Researcher: The target is ribonuclease P protein component 4 from Acidilobus: MLEDIMRLSQFSFSAAQEGDFDLSSRVNELIIRISQMTRVRLPPEIKRTYCKRCKVSLIPGVTLSVRVRSQGRQKYVVRRCLVCGYIHRMPLGRQSGGKEPAA

The starting design is a 73-residue minibinder: PPSKKEVEKALAKIATGSDDTESVNAEMIDELPSEGHFIFYYFGNLLRVRYRKVKNEKGDEDIDIEIEKYKEQ

A model of the two together, with the target as the first chain:
């Protein structure tokens, strides 16, 4: 079941790369319905691949715009879906509390 | 200080929309030059990531990121 979901996600990504955003959205909606019906939780790496609002696959430079914004000492990532305009903001980490950067 | 490759890897995580950005240290981003670019593999594609530091209205520093397919000649 998860294997089928991975294949559908790759197909949806390819559709968006070719500019077929409606197909991409419909396939990602199908993935979500399959997850609900089978009670298989979607991995975060699949959940990150589509817009939470319109469900189009998020491809940097095609359907996804990303930038880093600063507000005082805080930096955060701004992710914007170029198809529907949905914006998601995510904070960057700071070197406090003993966490190591990703290698 | 972090190496150039470590900073580029961190920026690639940001540019590709990874939600694990808390592992990316904001101080690493400060070490970037004012502009630059690099090539990164993503889902079977070579992508060129271009970045440029810009000042916003409050004098804080934002980073503009542009991504396009990289075509080898």
């Amino acid at each position: 079941m998860l294997e089928d979901i991975m294949r559908l996600s790759q197909f949806s990504f390819s559709a968006a790369q070719e500019g077929d955003f409606d197909l991409s959205s419909r396939v990602n909606e199908l993935i979500i319905r399959i997850s609900q019906m089978t009670r298989v939780r979607l991995p975060p790496e699949i959940k990150r691949t589509y817009c939470k609002r319109c469900k189009v696959s998020l491809i940097p430079g095609v359907t996804l715009s990303v930038r880093v914004r600063s507000q005082g000492r805080q930096k955060y990532v701004v992710r914007r879906c170029l198809v529907c305009g949905y914006i998601h903001r995510m904070p960057l980490g700071r070197q406090s509390g003993g966490k190591e950067p990703a290698a | 200080p972090p190496s150039k490759k470590e900073v580029e890897k961190a920026l690639a995580k940001i540019a590709t929309g990874s939600d694990d950005t808390e592992s990316v240290n904001a101080e690493m981003i400060d070490e970037l030059p004012s502009e630059g670019h690099f090539i990164f593999y993503y889902f079977g594609n070579l992508l060129r990531v271009r970045y440029r530091k810009v000042k916003n209205e409050k004098g804080d520093e934002d980073i503009d990121i542009e991504i396009e397919k990289y075509k080898e000649q």

How does it sit?

Modeller: Every structure and outcome here is computed, and none of these binders has been made or measured. The binder's third strand pairs with the target's strand around V68 and S70. Binder I14, in the first helix, rests against target V77 and L92, and the following loop runs past target R48 and M90 to G93. Binder Y42 and F43 cover target F13, while binder D30 forms a salt bridge with target K75.

Researcher: How would you describe the impact of I14L/E22K on binding?

Modeller: Negligible, by prediction, so the starting design stays. Leucine, as hydrophobic as isoleucine, keeps the helix against target V77 and L92. Loop residue 22 only grazes the target with either charge.

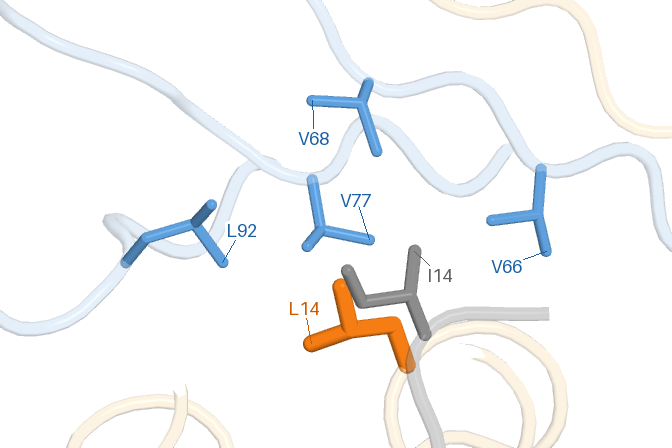
I14L beside target V66, V68, V77 and L92, with the old side chain gray, the new one orange and target residues blue. Dashes in these pictures mark polar contacts in a single prediction; the text follows the consensus of the predictions, so the two can differ.

Researcher: Would S23Y/F43Y make the binder better?

Modeller: Probably not; predicted binding looks unchanged, and neither change is kept. Loop residue 23 stays clear of the target, and either ring at loop position 43 lies against target F13. Binder T21 and V24 lose hydrogen bonds to the target backbone without evident net cost.

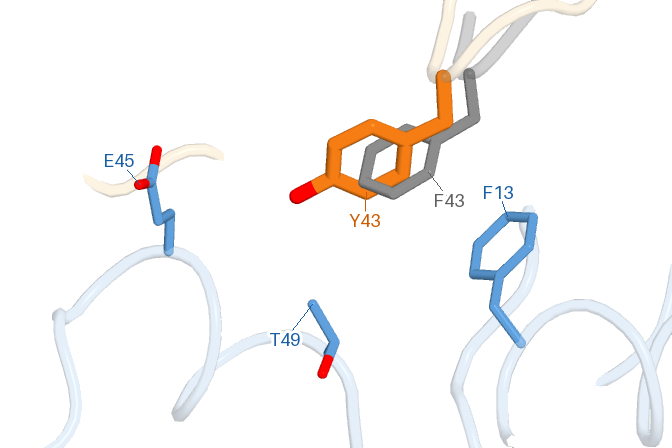
F43Y with target F13, E45 and T49.

Researcher: What happens to affinity when D19A/E22K is introduced?

Modeller: Predicted affinity rises, making this the best design so far. Alanine gives up the loop's salt bridge to target R48, but the backbone of binder G17 now bonds to that arginine. Binder A15 and T16 settle against target V66 and P60, although I14 and V24 leave target L92. K22 remains peripheral. Since E22K also appeared in a tie, D19A may matter more, perhaps by letting the loop reseat, but neither change is isolated.

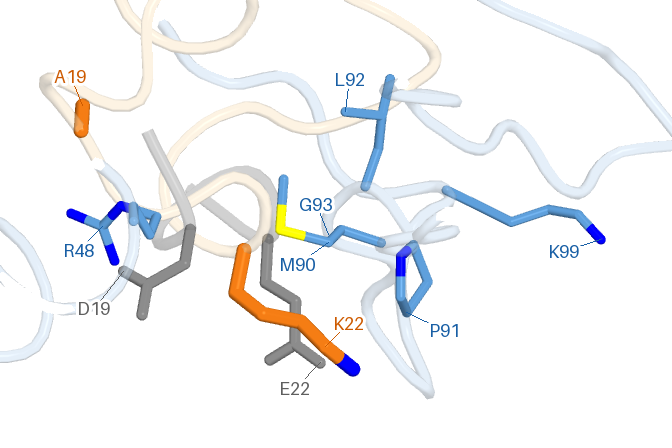
D19A and E22K with target R48, P91, L92 and G93.

Researcher: Would A15R/T16Q tighten or loosen the grip?

Modeller: Loosen it greatly, the predictions say, so it is dropped. The small helix residues sat against target V66 and P60, and longer polar ones may not fit. This candidate cannot be placed reliably on the target, so its contacts are unknown.

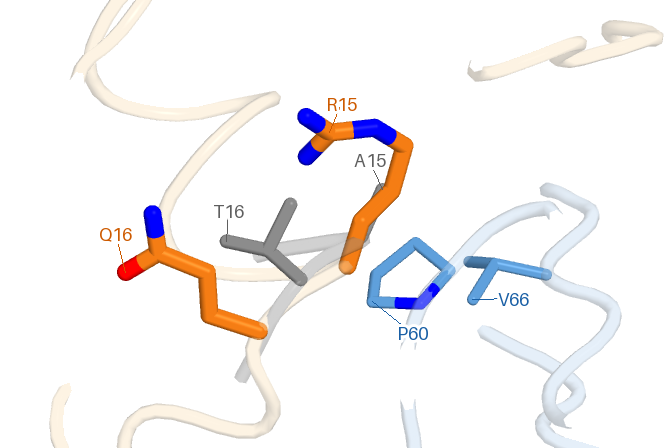
A15R and T16Q with target P60 and V66.

Researcher: How should K22Q/K58L rank against the best design so far?

Modeller: Below it in predicted binding. Glutamine lies closer against target P91 than lysine did, while loop residue 58 loses a faint contact with target Q71. The contacts don't explain the decline.

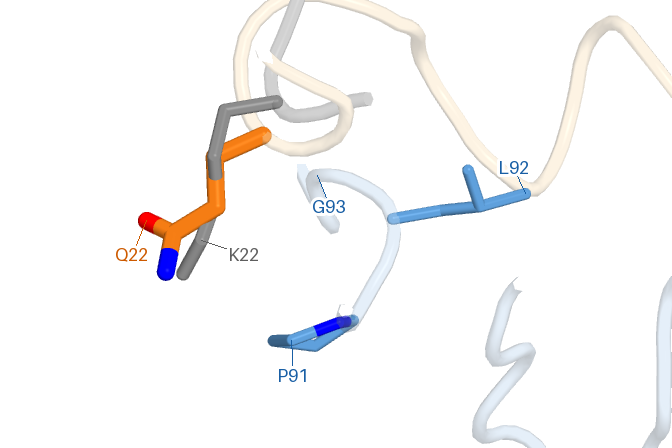
K22Q with target P91, L92 and G93.

Researcher: Is K22S/E61D better, worse or a tie?

Modeller: Worse, as modelled. Serine skims target P91 to G93 just as lysine did, and strand residue 61 keeps its backbone hydrogen bond to target S70. Again, no contact accounts for it.

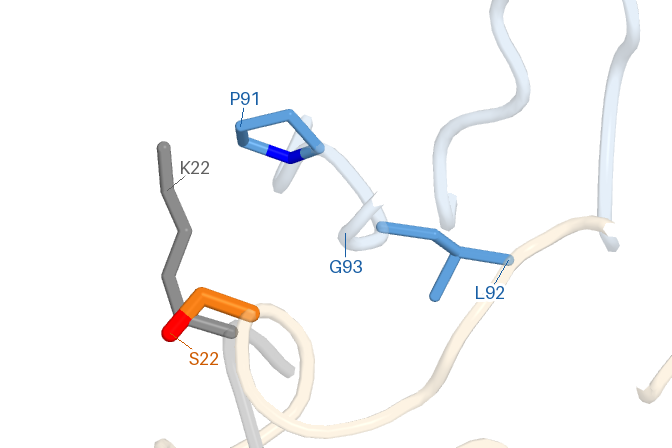
K22S with target P91, L92 and G93.

Researcher: What impact does D20E/E61L have on binding?

Modeller: A strongly negative one is predicted. Loop residue 20 loses its light touch on target R48, while L61 retains the backbone bond to target S70. Binder I14 and K22 gain contacts, but A15, T16 and T21 come away from target V66, P60 and V77, suggesting a less favorable seating of helix and loop.

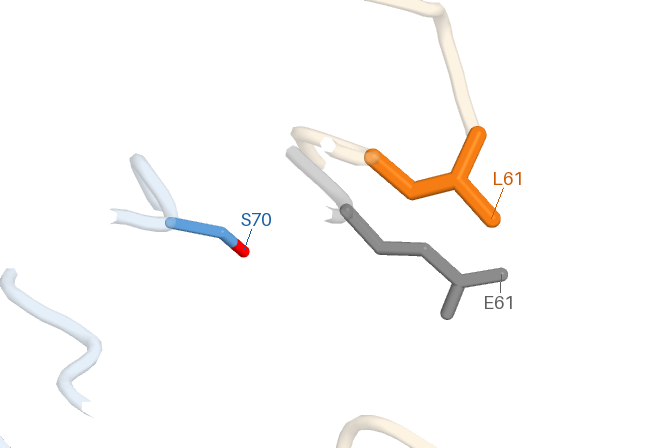
E61L with target S70.

Researcher: Would D60E/I65G improve the binder?

Modeller: Probably not; it looks far worse in the predictions. Both lie in the third strand. E60 keeps aspartate's contacts and adds target Q71, whereas glycine removes the side chain that lay against target V66 and R67. Glycine also tends to destabilize strands, making it the likelier cause.

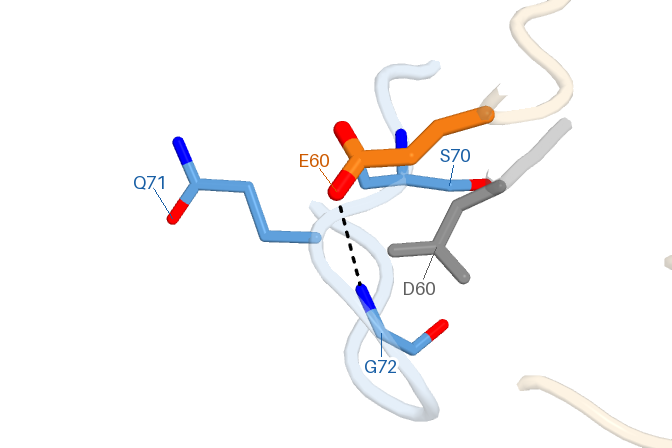
D60E with target S70, Q71 and G72.

Researcher: What does A15L/L47M do to affinity?

Modeller: Computed affinity falls. L15 still meets target V66 and adds a backbone bond to R79, but binder T16 and T21 lose target P60 and V77. In the second strand, residue 47 loses its slight contact with P60. Extra bulk at 15 may displace the helix.

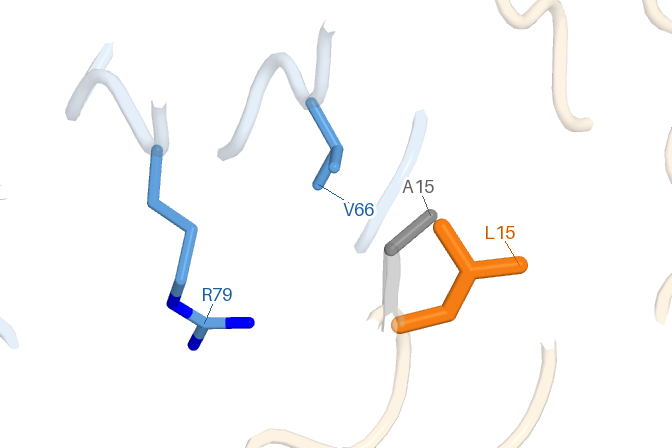
A15L with target V66 and R79.

Researcher: Would A26S/L47E tighten or loosen the hold?

Modeller: Loosen it, by prediction. In the second helix, S26 stays against target K75 but loses the backbone bond to G93. Binder E47 and T16 both lose touch with target P60, whose nonpolar ring is probably a poor neighbor for a carboxylate.

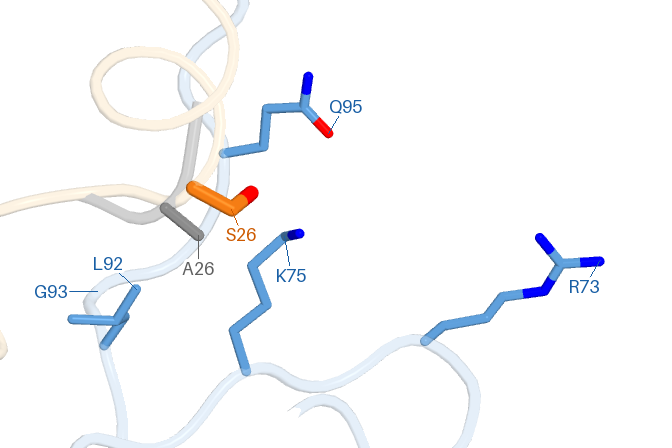
A26S with target K75, L92 and G93.

Researcher: Where does T21I/I65G rank?

Modeller: Far below the best design so far, as computed. Isoleucine keeps the loop against target V77, M90 and L92 but loses the hydrogen bonds to P91 and G93. G65 trades side-chain packing for a backbone bond to target R67. Both candidates carrying I65G fall steeply, which suggests that I65 matters.

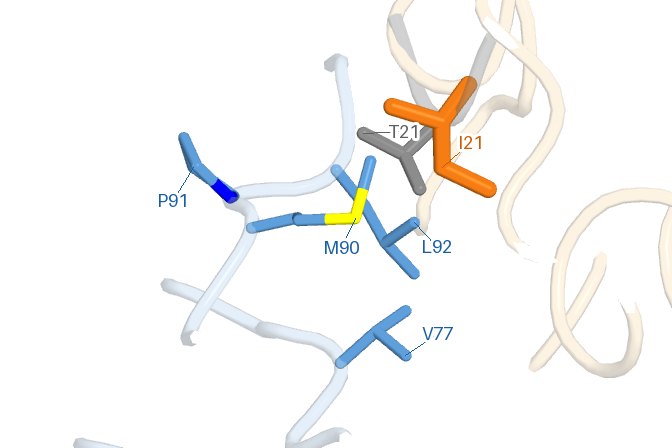
T21I with target V77, M90, P91 and L92.

Researcher: How would you tag T21W/E27N: better, worse or tie?

Modeller: Worse in predicted binding. Of threonine's target partners, tryptophan holds only M90, and binder A15 and T16 lose their packing, perhaps because the ring is too large. New links from the second helix to target R94, including a hydrogen bond from N27, apparently don't compensate.

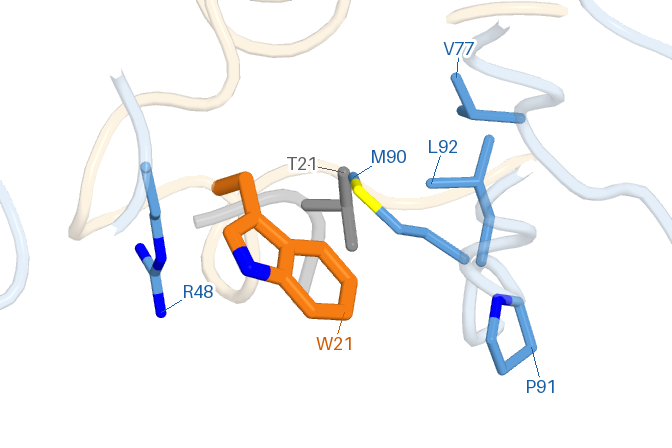
T21W with target V77, M90, P91 and L92.

Researcher: How would you describe the effect of T21F/D62Q?

Modeller: Very negative, in the predictions. Phenylalanine keeps threonine's hydrophobic contacts without its hydrogen bonds. Strand residue Q62 stays against target R69 but no longer bonds to the S70 backbone, and it gives up a charge suited to that arginine. Packing on target V66 and P60 suffers too. Either change could be responsible.

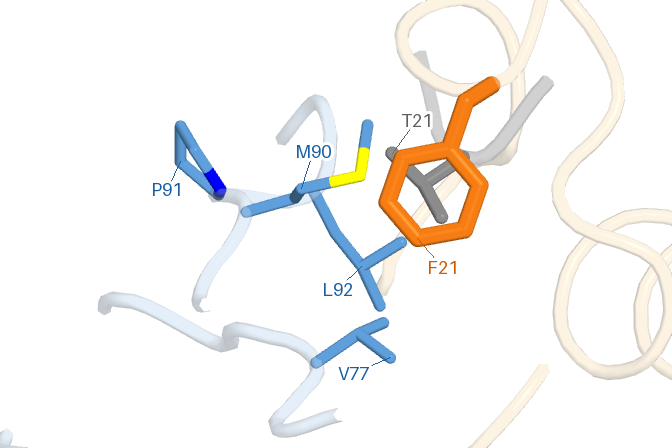
T21F with target V77, M90, P91 and L92.

Researcher: Would F43M/I63V make a better binder?

Modeller: Probably not; modelled binding is about level, so neither is kept. Methionine covers target F13 and reaches Q10, while valine preserves the strand pairing and packing with target V68. Both sites seem to tolerate another hydrophobic residue.

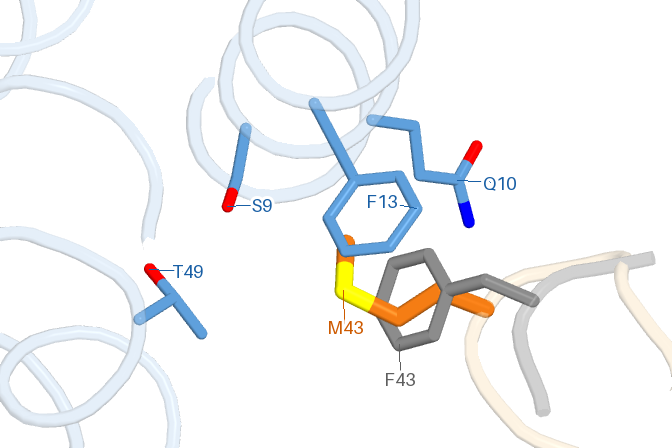
F43M with target S9, Q10, F13 and T49.

Researcher: What happens to affinity with D20A/T21A?

Modeller: It is predicted to fall. A20 has no lasting target contact, and A21 only brushes target M90 and L92. Binder A15, T16 and G17 also release target V66, P60 and R48, so the pair may unsettle the loop and the adjoining helix end.

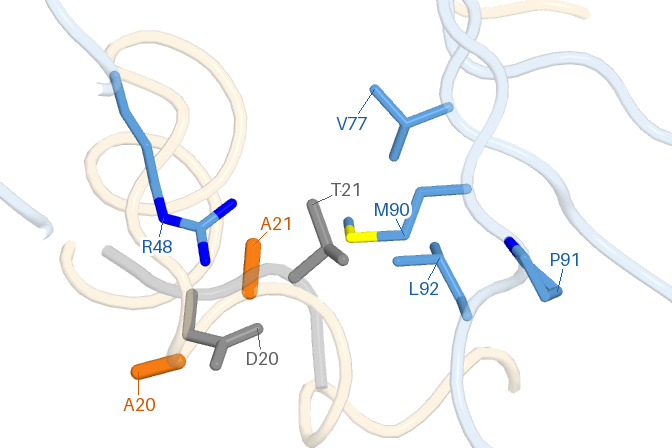
D20A and T21A with target R48, V77, M90 and L92.

Researcher: Does A19L/V24Y tighten or loosen the grip?

Modeller: It is expected to loosen it. L19 bonds to target R48 through its backbone, and Y24 keeps the backbone bond to G93, but neither larger loop side chain gains packing. Binder T21 loses target V77, M90 and P91, possibly because the loop shifts.

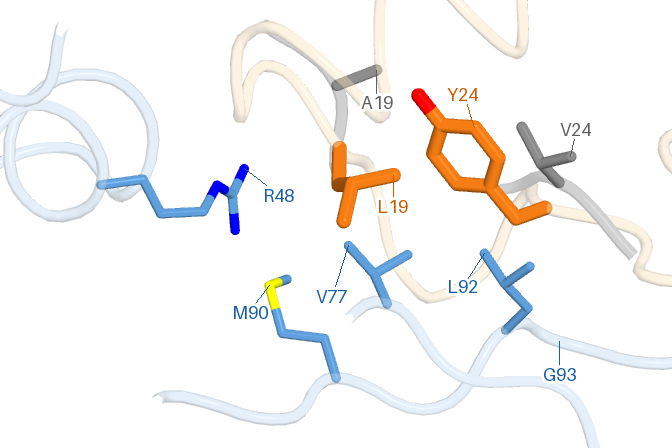
A19L and V24Y with target R48, V77, M90 and G93.

Researcher: How does D20Q/A26Q rank against the best design so far?

Modeller: Below it, by prediction. Q26 adds hydrogen bonds to target R73, Q74 and K75. However, residue 20 leaves target R48, and binder A15, G17 and T21 lose their links to V66, R48 and P91. Those losses may outweigh the new bonds.

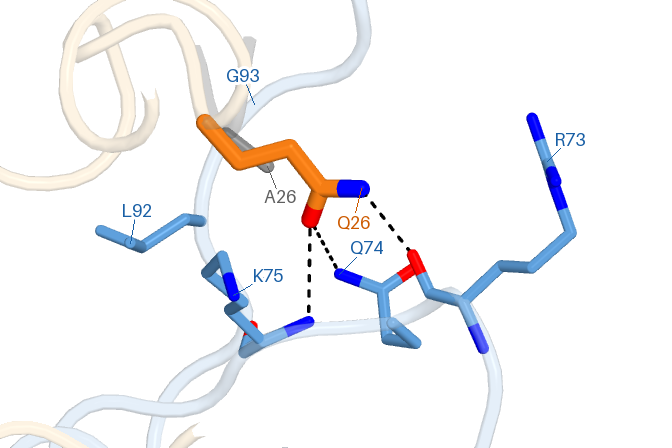
A26Q with target R73, Q74, K75, L92 and G93.

Researcher: Better, worse or tie for A19V/T21A?

Modeller: Better in predicted binding, and it becomes the best design so far. Valine only grazes target R48, as alanine did. A21 rests on target M90 and gives up threonine's other contacts, while binder I29 gains target L92 and D60 gains Q71. T21A fared worse alongside D20A, so context matters. Perhaps a small residue works here when V19 and D20 shape the loop.

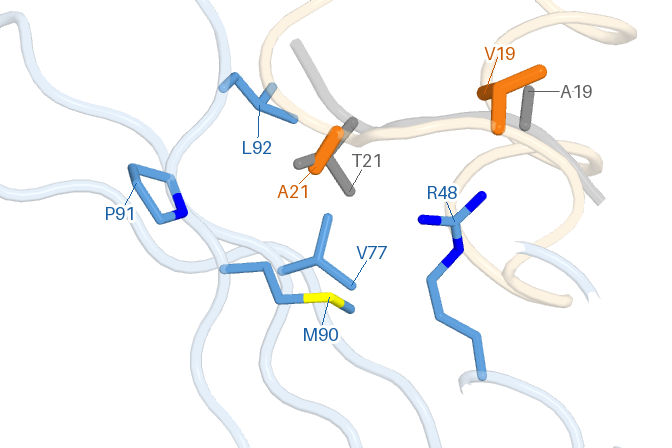
A19V and T21A with target R48, V77, M90 and L92.

Researcher: What is the impact of M28Y/D64E on that design?

Modeller: Negative, as computed, so it is dropped. Helix residue 28 stays off the target, and strand residue E64 keeps the salt bridge to target R67. Binder I29, Y42 and D60 lose target L92, P60 and Q71, though the local contacts don't show why.

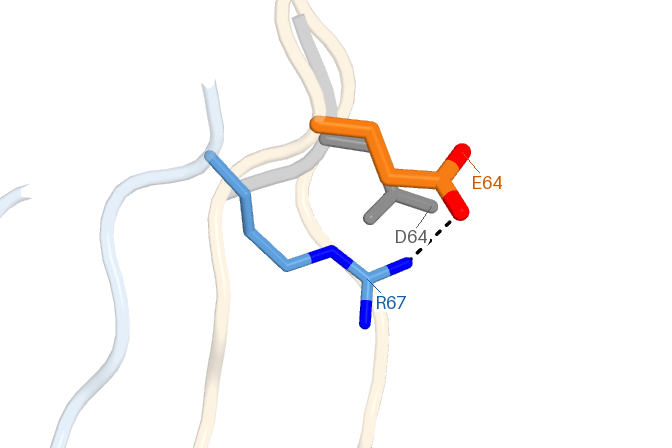
D64E with target R67.

Researcher: Which design is best overall?

Modeller: The one carrying D19V/T21A/E22K, predicted to bind far better than the start: PPSKKEVEKALAKIATGSVDAKSVNAEMIDELPSEGHFIFYYFGNLLRVRYRKVKNEKGDEDIDIEIEKYKEQ

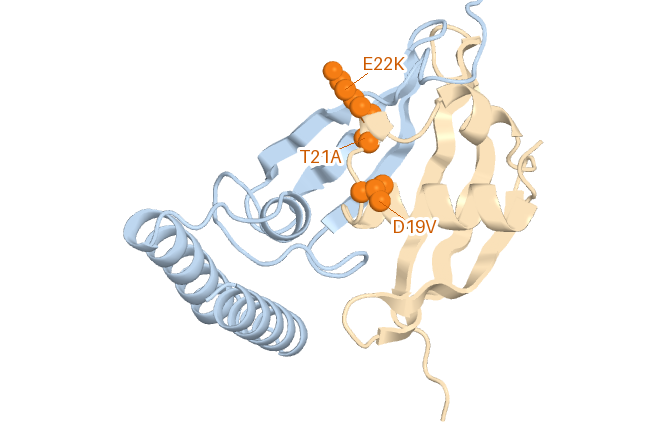
The final complex, with the target pale blue, the binder pale orange and side chains that differ from the start as orange spheres.

Researcher: What does this target want from a binder?

Modeller: The predictions favor a strand paired along target V66 to G72, with hydrophobic side chains at binder 63 and 65 and acidic D62 and D64 facing target R69 and R67. They also favor nonpolar cover: binder I14, A26 and I29 around target L92; Y42, L47 and I67 on target P60; and an aromatic residue or methionine at 43 on target F13. The loop grips target R48, P91 and G93 largely through its backbone, and does best with valine at 19, aspartate at 20, alanine at 21 and lysine at 22.

Because the changes come in pairs, individual blame is uncertain. Still, the predictions argue against glycine at binder 65, bulk at 15 or 21, polar replacements for A26, and replacing D20. They favor keeping the first helix and loop seated against target V66 and R48 over adding hydrogen bonds elsewhere.